Antibody side chains against an ATP synthase epsilon chain

Binding this site on the Dermabacter ATP synthase epsilon chain posed a problem of mixed chemistry: acidic side chains lay among nonpolar patches and exposed backbone, and any polar group buried there had to give up water.

Target: MSAMKVNFVSAEGSIWEGEAEYVSVFAIDGAMGIMAGMEPHLALLSEGPVVITEVGGAKHEFQVTGGFCSVDAEVVNVVADEVLTEEAAREAALARSTPSSELEGEAETD

Starting antibody Fv: VH: EVQLVQSGAEVKKPGSSVKVSCKASGGSSRSSGNSWVRQAPGQGLEWMGGINLSYGNANYAQKFQGRVTITADESTSTAYMELSSLRSEDTAVYYCARMFHIGFRLFGSWGQGTLVTVSS VL: NFMLTQPHSVSESPGKTVTISCTRSSGIILGQSVYWYQQRPGSAPTTVIYRGNQRPSGVPDRFSGSIDSSSNSASLTISGLKTEDEADYYCQSIDMEKPLKVFGGGTKLTVL

In silico complex, binder last:
């Protein structure tokens, strides 16, 4: 597996830095996968996930409200507008995987 | 209604340091970033830097690099800004500001401000 | 680095409409990164527009934001002006290259 250097940042600091074999982002025109050897590319990000797969397979998922992604050679720069907290990101992911009727139940109406 | 509560006003001598705190009340697990912004008397807003409470290291405006230290304690939802080598030009109201999230919907909030007066 | 330029002051009568501009000096203004803040005298700022044109809960719909790519600017428009709208207004955007937050110089709105 070829590695890429990833810099994932916002104005409020660095979110994640390291080496990855795969990066997935949600661009304004759809989900985009990034691997080594990809042509230089710039993408505007909509709200959605950023998923970083480390060399070795460990995955990190983040949720962003928007941003910008640049890819050139083996370097990926992701600049987020806002990054959800780890807890809020888990809540957002859970809400997507849980039927809305269960989620709309007792907890939401109290 | 999440509120940001800052530490109280301070009077400092030139050459000293000041540390201002900013704590979110009412549950702040949905805030990822905290910015520090200052306003000198009669002047506009000036961004100093920020920190993500859940991730990463702080980021600083170039003007303050080397004099400002921004830290956070996620468990108490508190951010701190320390400004060293104070001079009279540092007299200002210091604000914290955060973006809170419900899903992807954002809600901005500002602290009440902390007046720091630097005088000999 | 870029600057955000705002008019120093604007004034208008109650019930009328005012528009406050925010022009980016270099690079393209990104609408999804533009925020507007209101600061009444003696008070902390409050957010009135985020991501270019969205209002936080509790902000009246007479506040609106827009982007004009041809002039590389953002605008805050306040219709049906009320005396309570008299305040300083700041735009803010992000420099995606460094990244940094950048504030405009502020606009004093007087409601006559």
């Amino acid at each position: 597996m070829s590695a890429m250097k990833v810099n994932f940042v916002s104005a409020e600091g660095s979110i994640w830095e390291g080496e990855a074999e795969y990066v997935s982002v949600f661009a304004i025109d759809g989900a985009m996968g990034i691997m080594a050897g990809m042509e230089p590319h710039l993408a505007l990000l909509s709200e959605g996930p950023v998923v970083i797969t480390e060399v070795g397979g460990a995955k990190h998922e983040f949720q962003v409200t928007g941003g910008f992604c640049s890819v050139d050679a083996e370097v990926v720069n992701v600049v987020a507008d806002e990054v959800l907290t780890e807890e809020a990101a888990r809540e957002a992911a859970l809400a997507r995987s849980t039927p809305s009727s269960e989620l709309e139940g007792e907890a939401e109406t109290d | 209604e999440v509120q940001l509560v800052q530490s109280g006003a301070e009077v400092k001598k030139p050459g000293s340091s000041v540390k201002v705190s900013c704590k979110a009340s009412g549950g702040s697990s949905r805030s990822s970033g905290n910015s520090w912004v200052r306003q000198a008397p009669g002047q506009g807003l000036e961004w100093m830097g920020g920190i993500n409470l859940s991730y990463g290291n702080a980021n600083y405006a170039q003007k303050f690099q080397g004099r400002v230290t921004i830290t956070a304690d996620e468990s108490t939802s508190t951010a701190y800004m320390e400004l060293s080598s104070l001079r009279s030009e540092d007299t200002a109201v210091y604000y914290c500001a955060r973006m809170f999230h419900i899903g992807f919907r954002l809600f901005g909030s500002w602290g009440q401000g902390t007046l720091v007066t630097v005088s000999s | 680095n870029f600057m955000l330029t705002q008019p120093h002051s604007v004034s208008e009568s109650p019930g009328k409409t005012v528009t406050i501009s925010c022009t980016r000096s270099s690079g393209i203004i990104l609408g999804q990164s533009v925020y507007w803040y209101q600061q009444r005298p003696g008070s902390a700022p409050t957010t009135v527009i985020y991501r270019g044109n969205q209002r936080p809960s509790g902000v009246p719909d007479r506040f609106s934001g827009s982007i004009d790519s041809s002039s590389n600017s953002a605008s805050l428009t306040i219709s049906g002006l009320k005396t309570e709208d008299e305040a300083d207004y700041y735009c803010q955007s992000i420099d995606m290259e460094k990244p940094l937050k950048v504030f405009g110089g502020g606009t004093k709105l007087t409601v006559l």

All structures and binding effects here were predicted by computation, not measured. Binder residues are marked VH or VL, unmarked residues are the target's, and numbering is sequential along each chain. Each trial was compared with the working design, the best one so far.

Trial 1. Valine in place of VH Asn34 and tyrosine in place of VH Ser54 were predicted to weaken binding. The tyrosine packed against Thr85, but VH Ser29 lost its backbone hydrogen bond to that residue, and packing at Ala11 and Val79 thinned. The pair was dropped.

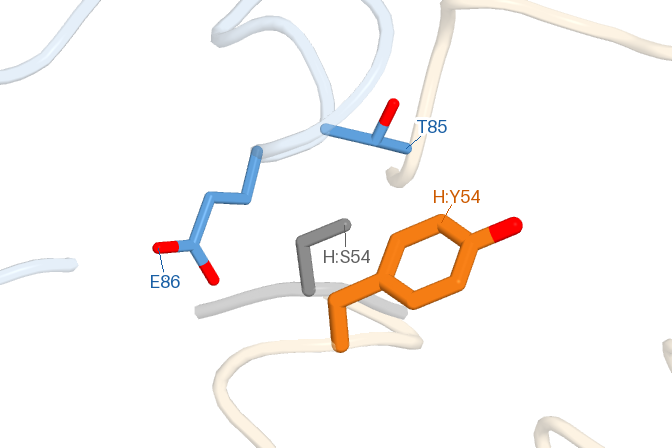
Tyrosine in place of VH Ser54 near Thr85 and Glu86, with the old side chain gray, the new one orange and target residues blue. These views use one predicted model apiece and draw its polar contacts as dashes; the text goes by what most predictions agree on, which may be fewer bonds.

Trial 2. Threonine in place of VH Asn59: probable large impairment. The asparagine had hydrogen-bonded to the Ala11 backbone, and the variant could not be placed reliably on the target. Threonine branches close to the main chain and perhaps fitted poorly.

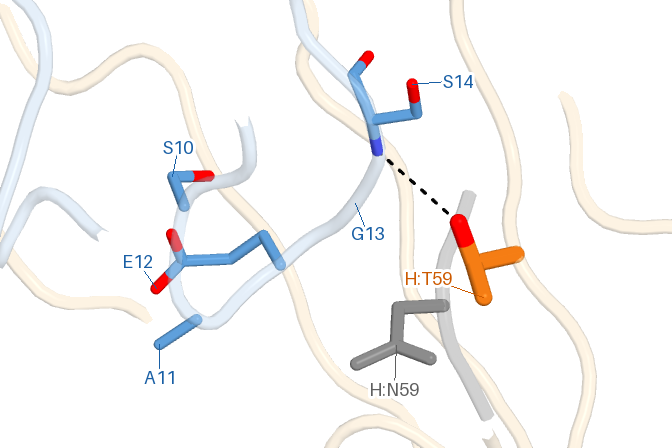
Threonine in place of VH Asn59, beside Ser10 through Ser14.

Trial 3. With lysine in place of VH Ile51 and histidine in place of VH Leu106, the modelled binder held on about as tightly as before. The lysine's backbone bonded to that of Glu12, while the histidine, like the leucine, found no lasting partner. Hydrogen bonds also appeared at Val83 and Thr85, without net benefit, and neither mutation was kept.

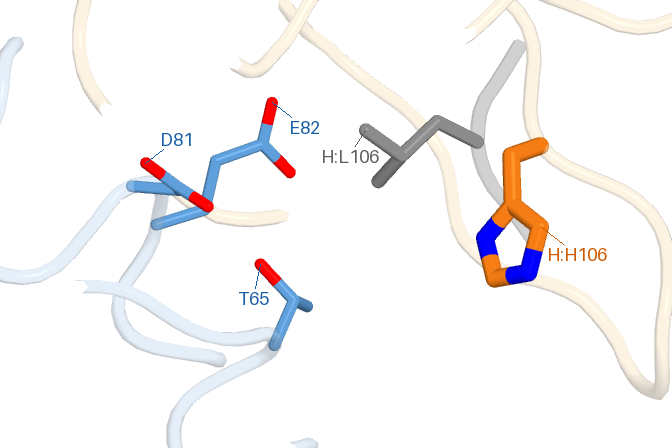
Histidine in place of VH Leu106, with Thr65, Asp81 and Glu82.

Trial 4. Lysine in place of VH Ser32 and glycine in place of VH Met99 rendered predicted binding far weaker. The serine had hydrogen-bonded to Glu82 and the Val83 backbone, and the methionine had rested against Glu82. No dependable complex emerged, and this trial could not separate the two effects.

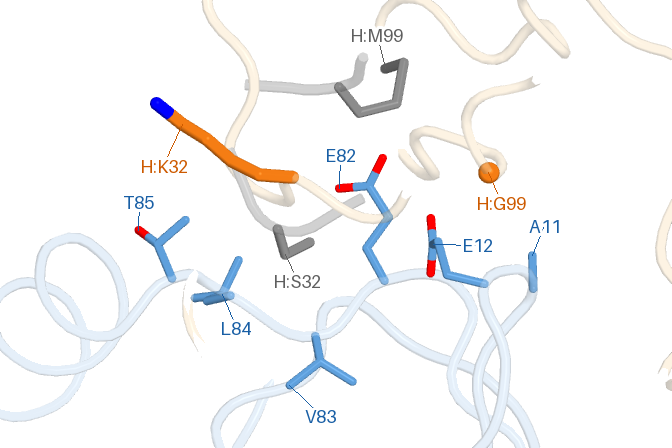
Lysine in place of VH Ser32 and glycine in place of VH Met99, near Glu12, Glu82 and Val83.

Trial 5. Serine in place of VH Asn59 with arginine in place of VL Lys101: a probable wash. Serine gave up the hydrogen bond to the Ala11 backbone, while arginine made one but lost the lysine's salt bridges to Glu12 and Glu82. VL Arg51 gained a bridge to Asp81. These exchanges may have cancelled, and the working design stayed unchanged.

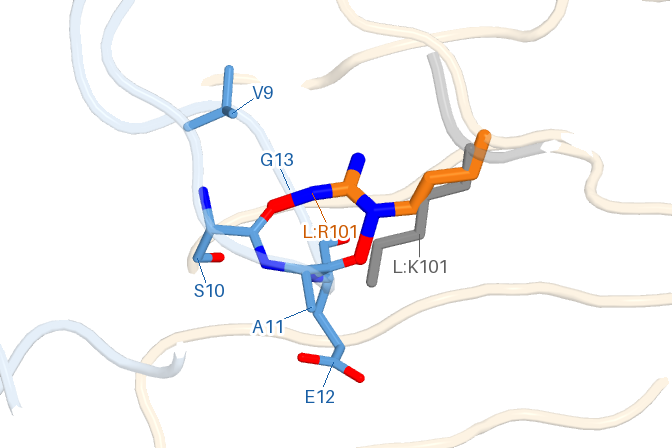
Arginine in place of VL Lys101 near Ala11 and Glu12, with the old binder laid onto the new pose.

Trial 6. With tryptophan in place of VL Pro99, the binder was expected to hold far more loosely. Proline had nestled against Val9, Ser10, Ala11 and Val79. The variant's position was uncertain, plausibly because the indole was too large for that space.

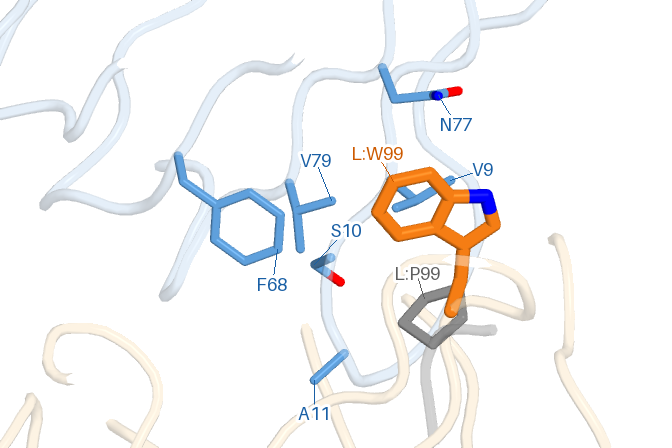
Tryptophan in place of VL Pro99, among Val9, Ala11, Phe68 and Val79.

Trial 7. Histidine in place of VH Asn34 made computed binding much weaker, with no trustworthy complex. The asparagine had only grazed Glu12, so its target contacts did not explain the loss.

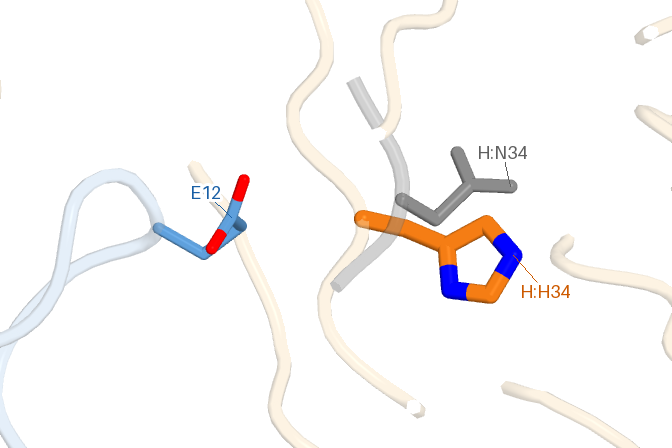
Histidine in place of VH Asn34, beside Glu12.

Trial 8. Leucine in place of VH Gly56 with arginine in place of VH His101: probable severe impairment. Glycine had paired backbone to backbone with Ser14, and histidine had lain against Leu84. Either larger side chain might have disturbed the fit, but no reliable structure showed which.

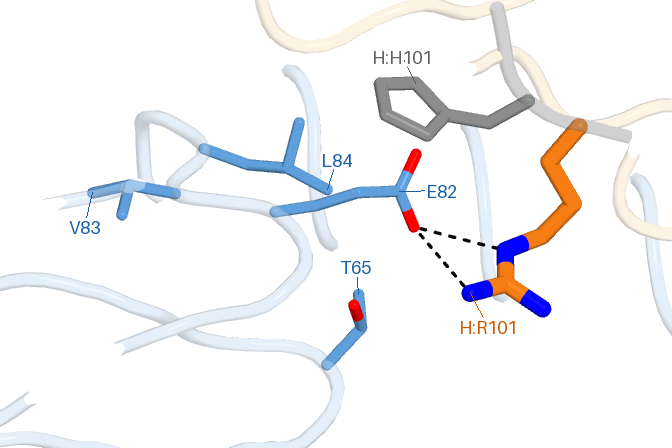
Arginine in place of VH His101, near Thr65, Glu82 and Leu84.

Trial 9. With tyrosine in place of VH Ser29 and proline in place of VH Gly33, the predicted hold was far looser and the binding geometry unresolved. The serine's backbone had bonded to Thr85, and the glycine had brushed Glu12 and Glu82. Proline's rigidity or tyrosine's bulk may have distorted CDR-H1.

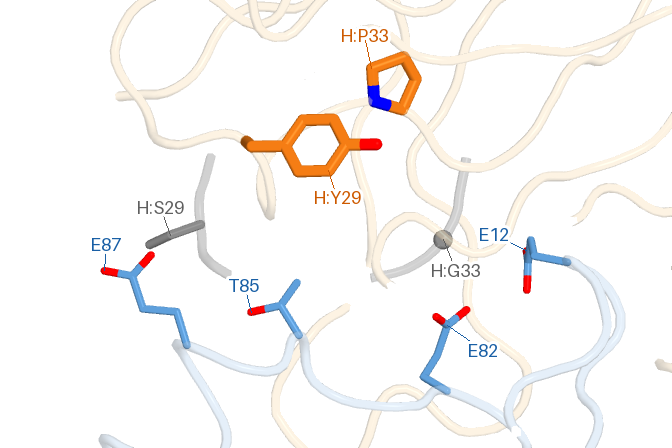
Tyrosine in place of VH Ser29 and proline in place of VH Gly33, laid onto the earlier pose near Glu12, Glu82 and Thr85.

Trial 10. Lysine in place of VH Ser32, now alone, sufficed to make predicted binding far weaker, again without a credible complex. Despite its favorable charge, the long lysine probably could not fit where a small hydroxyl had bonded to Glu82 and Val83. The start remained the working design.

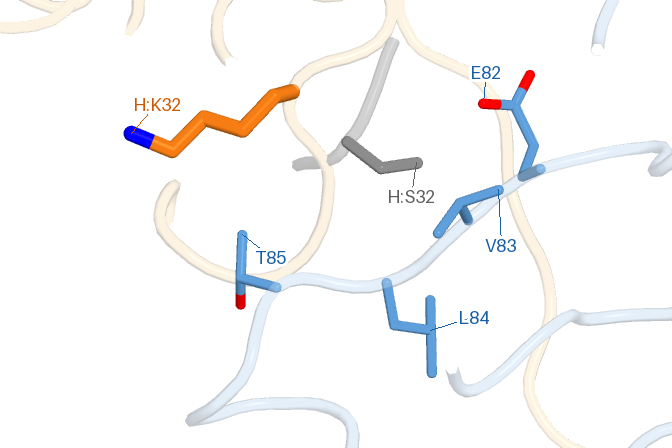
Lysine in place of VH Ser32, beside Glu82 through Thr85.

Trial 11. Lysine in place of VH Met99: probable improvement. This CDR-H3 lysine preserved methionine's packing against Glu82 and added a salt bridge to it, while the VH Gly103 backbone bonded to Glu91. Similar in length to methionine, lysine apparently delivered charge without crowding. It entered the working design.

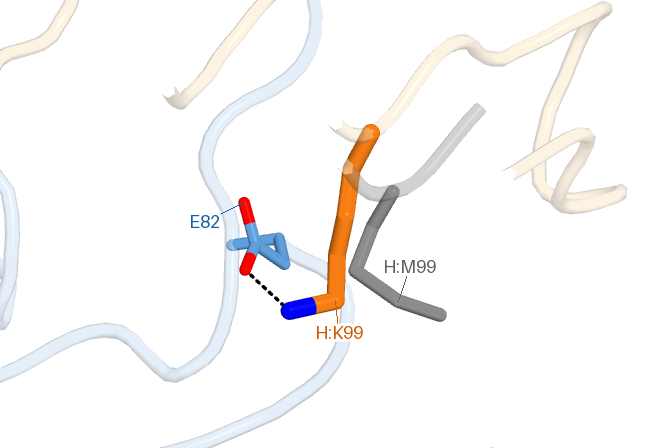
Lysine in place of VH Met99, beside Glu82.

Trial 12. With threonine in place of VH Arg30 and tryptophan in place of VH Tyr55, the modelled binder held more loosely. Threonine touched Ala88 but forfeited salt bridges to Glu87 and Glu91. Tryptophan retained Ile15 and Phe62 and added Val83. Lost charge pairs and hydrogen bonds may have outweighed the extra packing, and both mutations were dropped.

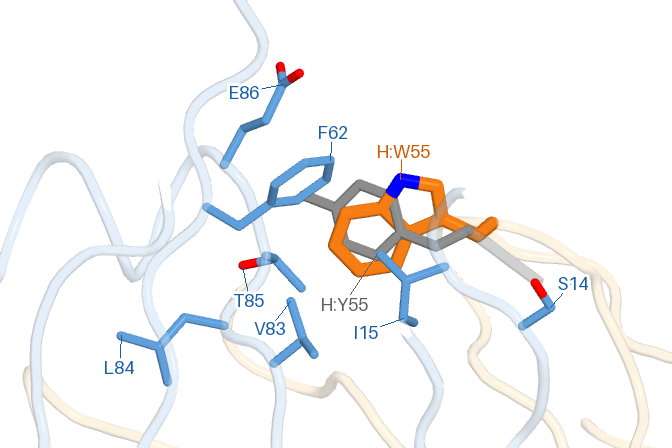
Tryptophan in place of VH Tyr55, near Ile15, Phe62 and Val83.

Trial 13. Asparagine in place of VL Tyr35 and histidine in place of VL Arg51 lowered predicted affinity. Histidine added hydrogen bonds to Thr65 and Asp81, but asparagine, presumably too short, lost the tyrosine's hold on Asp81. VH Ser29 also released Thr85 and Glu87. Neither mutation was retained.

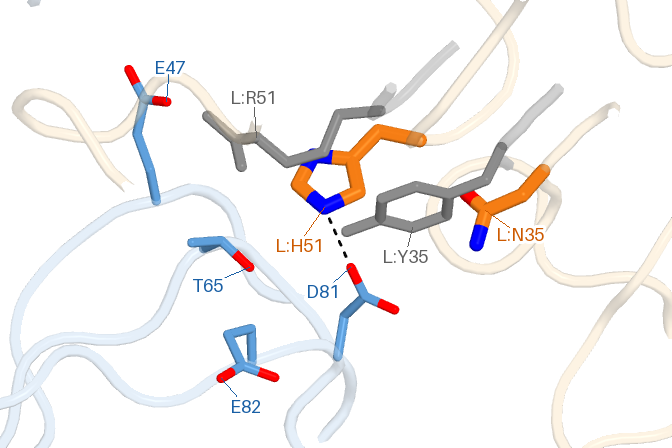
Histidine in place of VL Arg51 and asparagine in place of VL Tyr35, near Thr65 and Asp81.

Trial 14. Phenylalanine in place of VL Met96 with alanine in place of VL Leu100: probable improvement. Methionine had contacted Phe68, whereas the ring covered Gly67, Phe68 and Val79. Alanine, like leucine, scarcely reached Ala11. Broader nonpolar packing was a plausible cause, though neither mutation was tested alone. Both were carried forward.

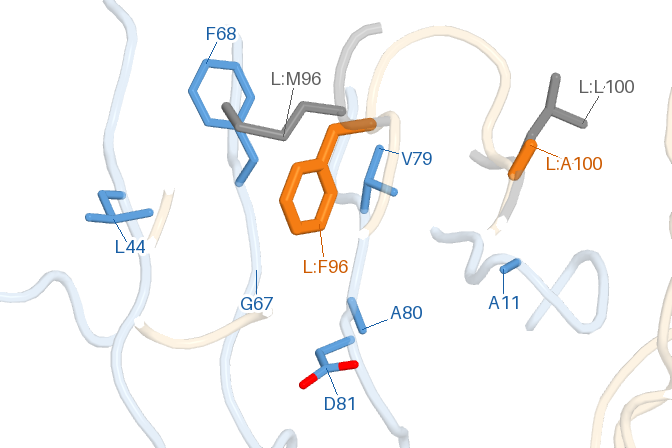
Phenylalanine in place of VL Met96 and alanine in place of VL Leu100, near Ala11, Gly67, Phe68 and Val79.

Trial 15. With valine in place of VH Asn34, this time alone, the binder was predicted to hold more loosely. Both residues merely skimmed Glu12, but VL Lys101 lost its salt bridge to Glu82, suggesting an indirect effect. The asparagine stayed.

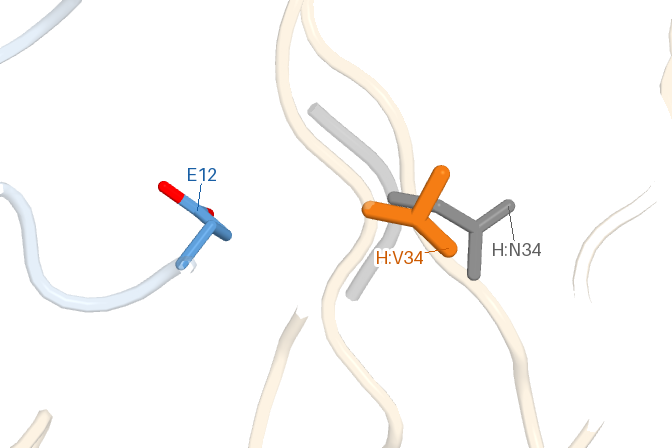
Valine in place of VH Asn34, beside Glu12.

Trial 16. Proline in place of VL Tyr35 and alanine in place of VL Phe96 rendered computed binding far weaker. Proline abandoned Asp81, and alanine still reached Phe68 and Val79 but lost Gly67. Removing both aromatic rings probably left VL covering the target poorly, and the pair was discarded.

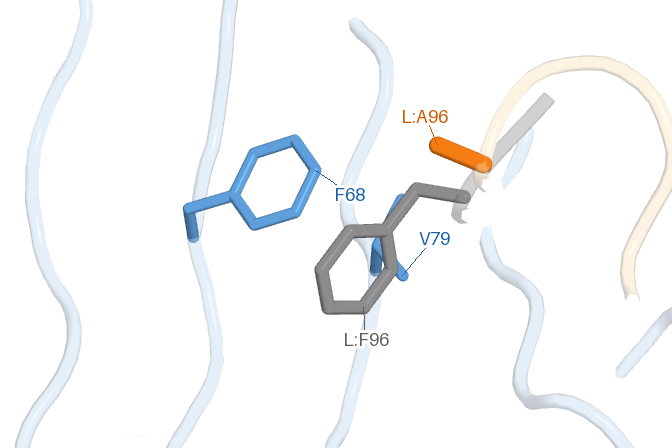
Alanine in place of VL Phe96 near Phe68 and Val79, with the old binder laid onto the new pose.

Trial 17. Arginine in place of VL Leu30 with valine in place of VL Pro99: probable improvement. Arginine kept leucine's contact with Leu44, adding a hydrogen bond to the Leu45 backbone and a salt bridge to Asp81. Compact valine retained Val9, Ser10 and Val79 but not Ala11, and VH Lys99 switched its bridge from Glu82 to Glu12. Both mutations were kept, their separate contributions unknown.

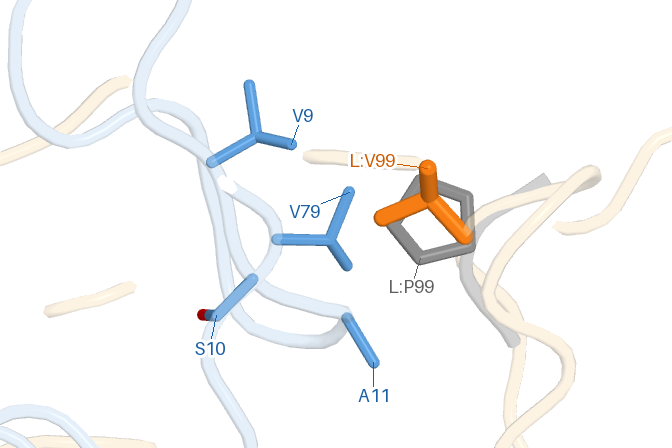
Valine in place of VL Pro99, near Val9, Ser10, Ala11 and Val79.

The best design, predicted to bind far better than the start, combined VH Lys99 with VL Arg30, VL Phe96, VL Val99 and VL Ala100.

Final sequence: VH: EVQLVQSGAEVKKPGSSVKVSCKASGGSSRSSGNSWVRQAPGQGLEWMGGINLSYGNANYAQKFQGRVTITADESTSTAYMELSSLRSEDTAVYYCARKFHIGFRLFGSWGQGTLVTVSS VL: NFMLTQPHSVSESPGKTVTISCTRSSGIIRGQSVYWYQQRPGSAPTTVIYRGNQRPSGVPDRFSGSIDSSSNSASLTISGLKTEDEADYYCQSIDFEKVAKVFGGGTKLTVL

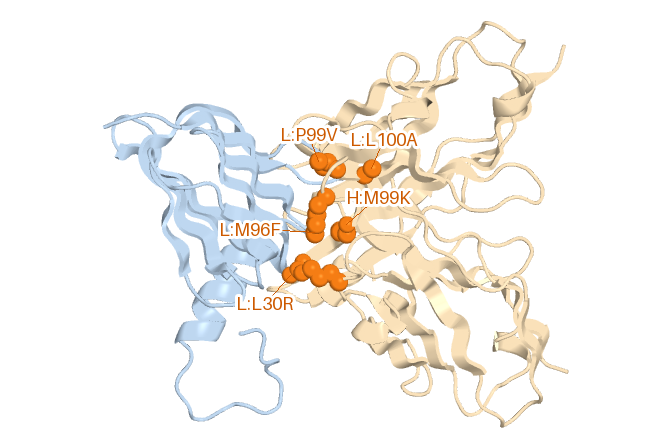
The final complex, with the target pale blue, the binder pale orange and side chains differing from the start as orange spheres.

Overall, the predictions favored long, positive side chains where they could reach the target's acids: VH Lys99 and VL Lys101 at Glu12 or Glu82, VL Arg30 at Asp81, and VH Arg30 at Glu91. Aromatic rings carried much of the packing, with VL Phe96 on Phe68 and Val79, VH Tyr55 on Ile15 and Phe62, and VH Phe104 on Thr65 and Leu84, while VL Tyr35 offered a hydrogen bond to Asp81 or Glu82.

Elsewhere they favored modest size, as in VH Ser32, VH Asn34, VH Asn59 and valine or proline at VL position 99. They disfavored lysine at VH position 32, valine or histidine at VH position 34, threonine at VH position 59 and tryptophan at VL position 99. Replacing VH Gly33 or VH Gly56 also looked risky, though only paired mutations tested this. Charge and bulk appeared to help only where there was room and a partner within reach.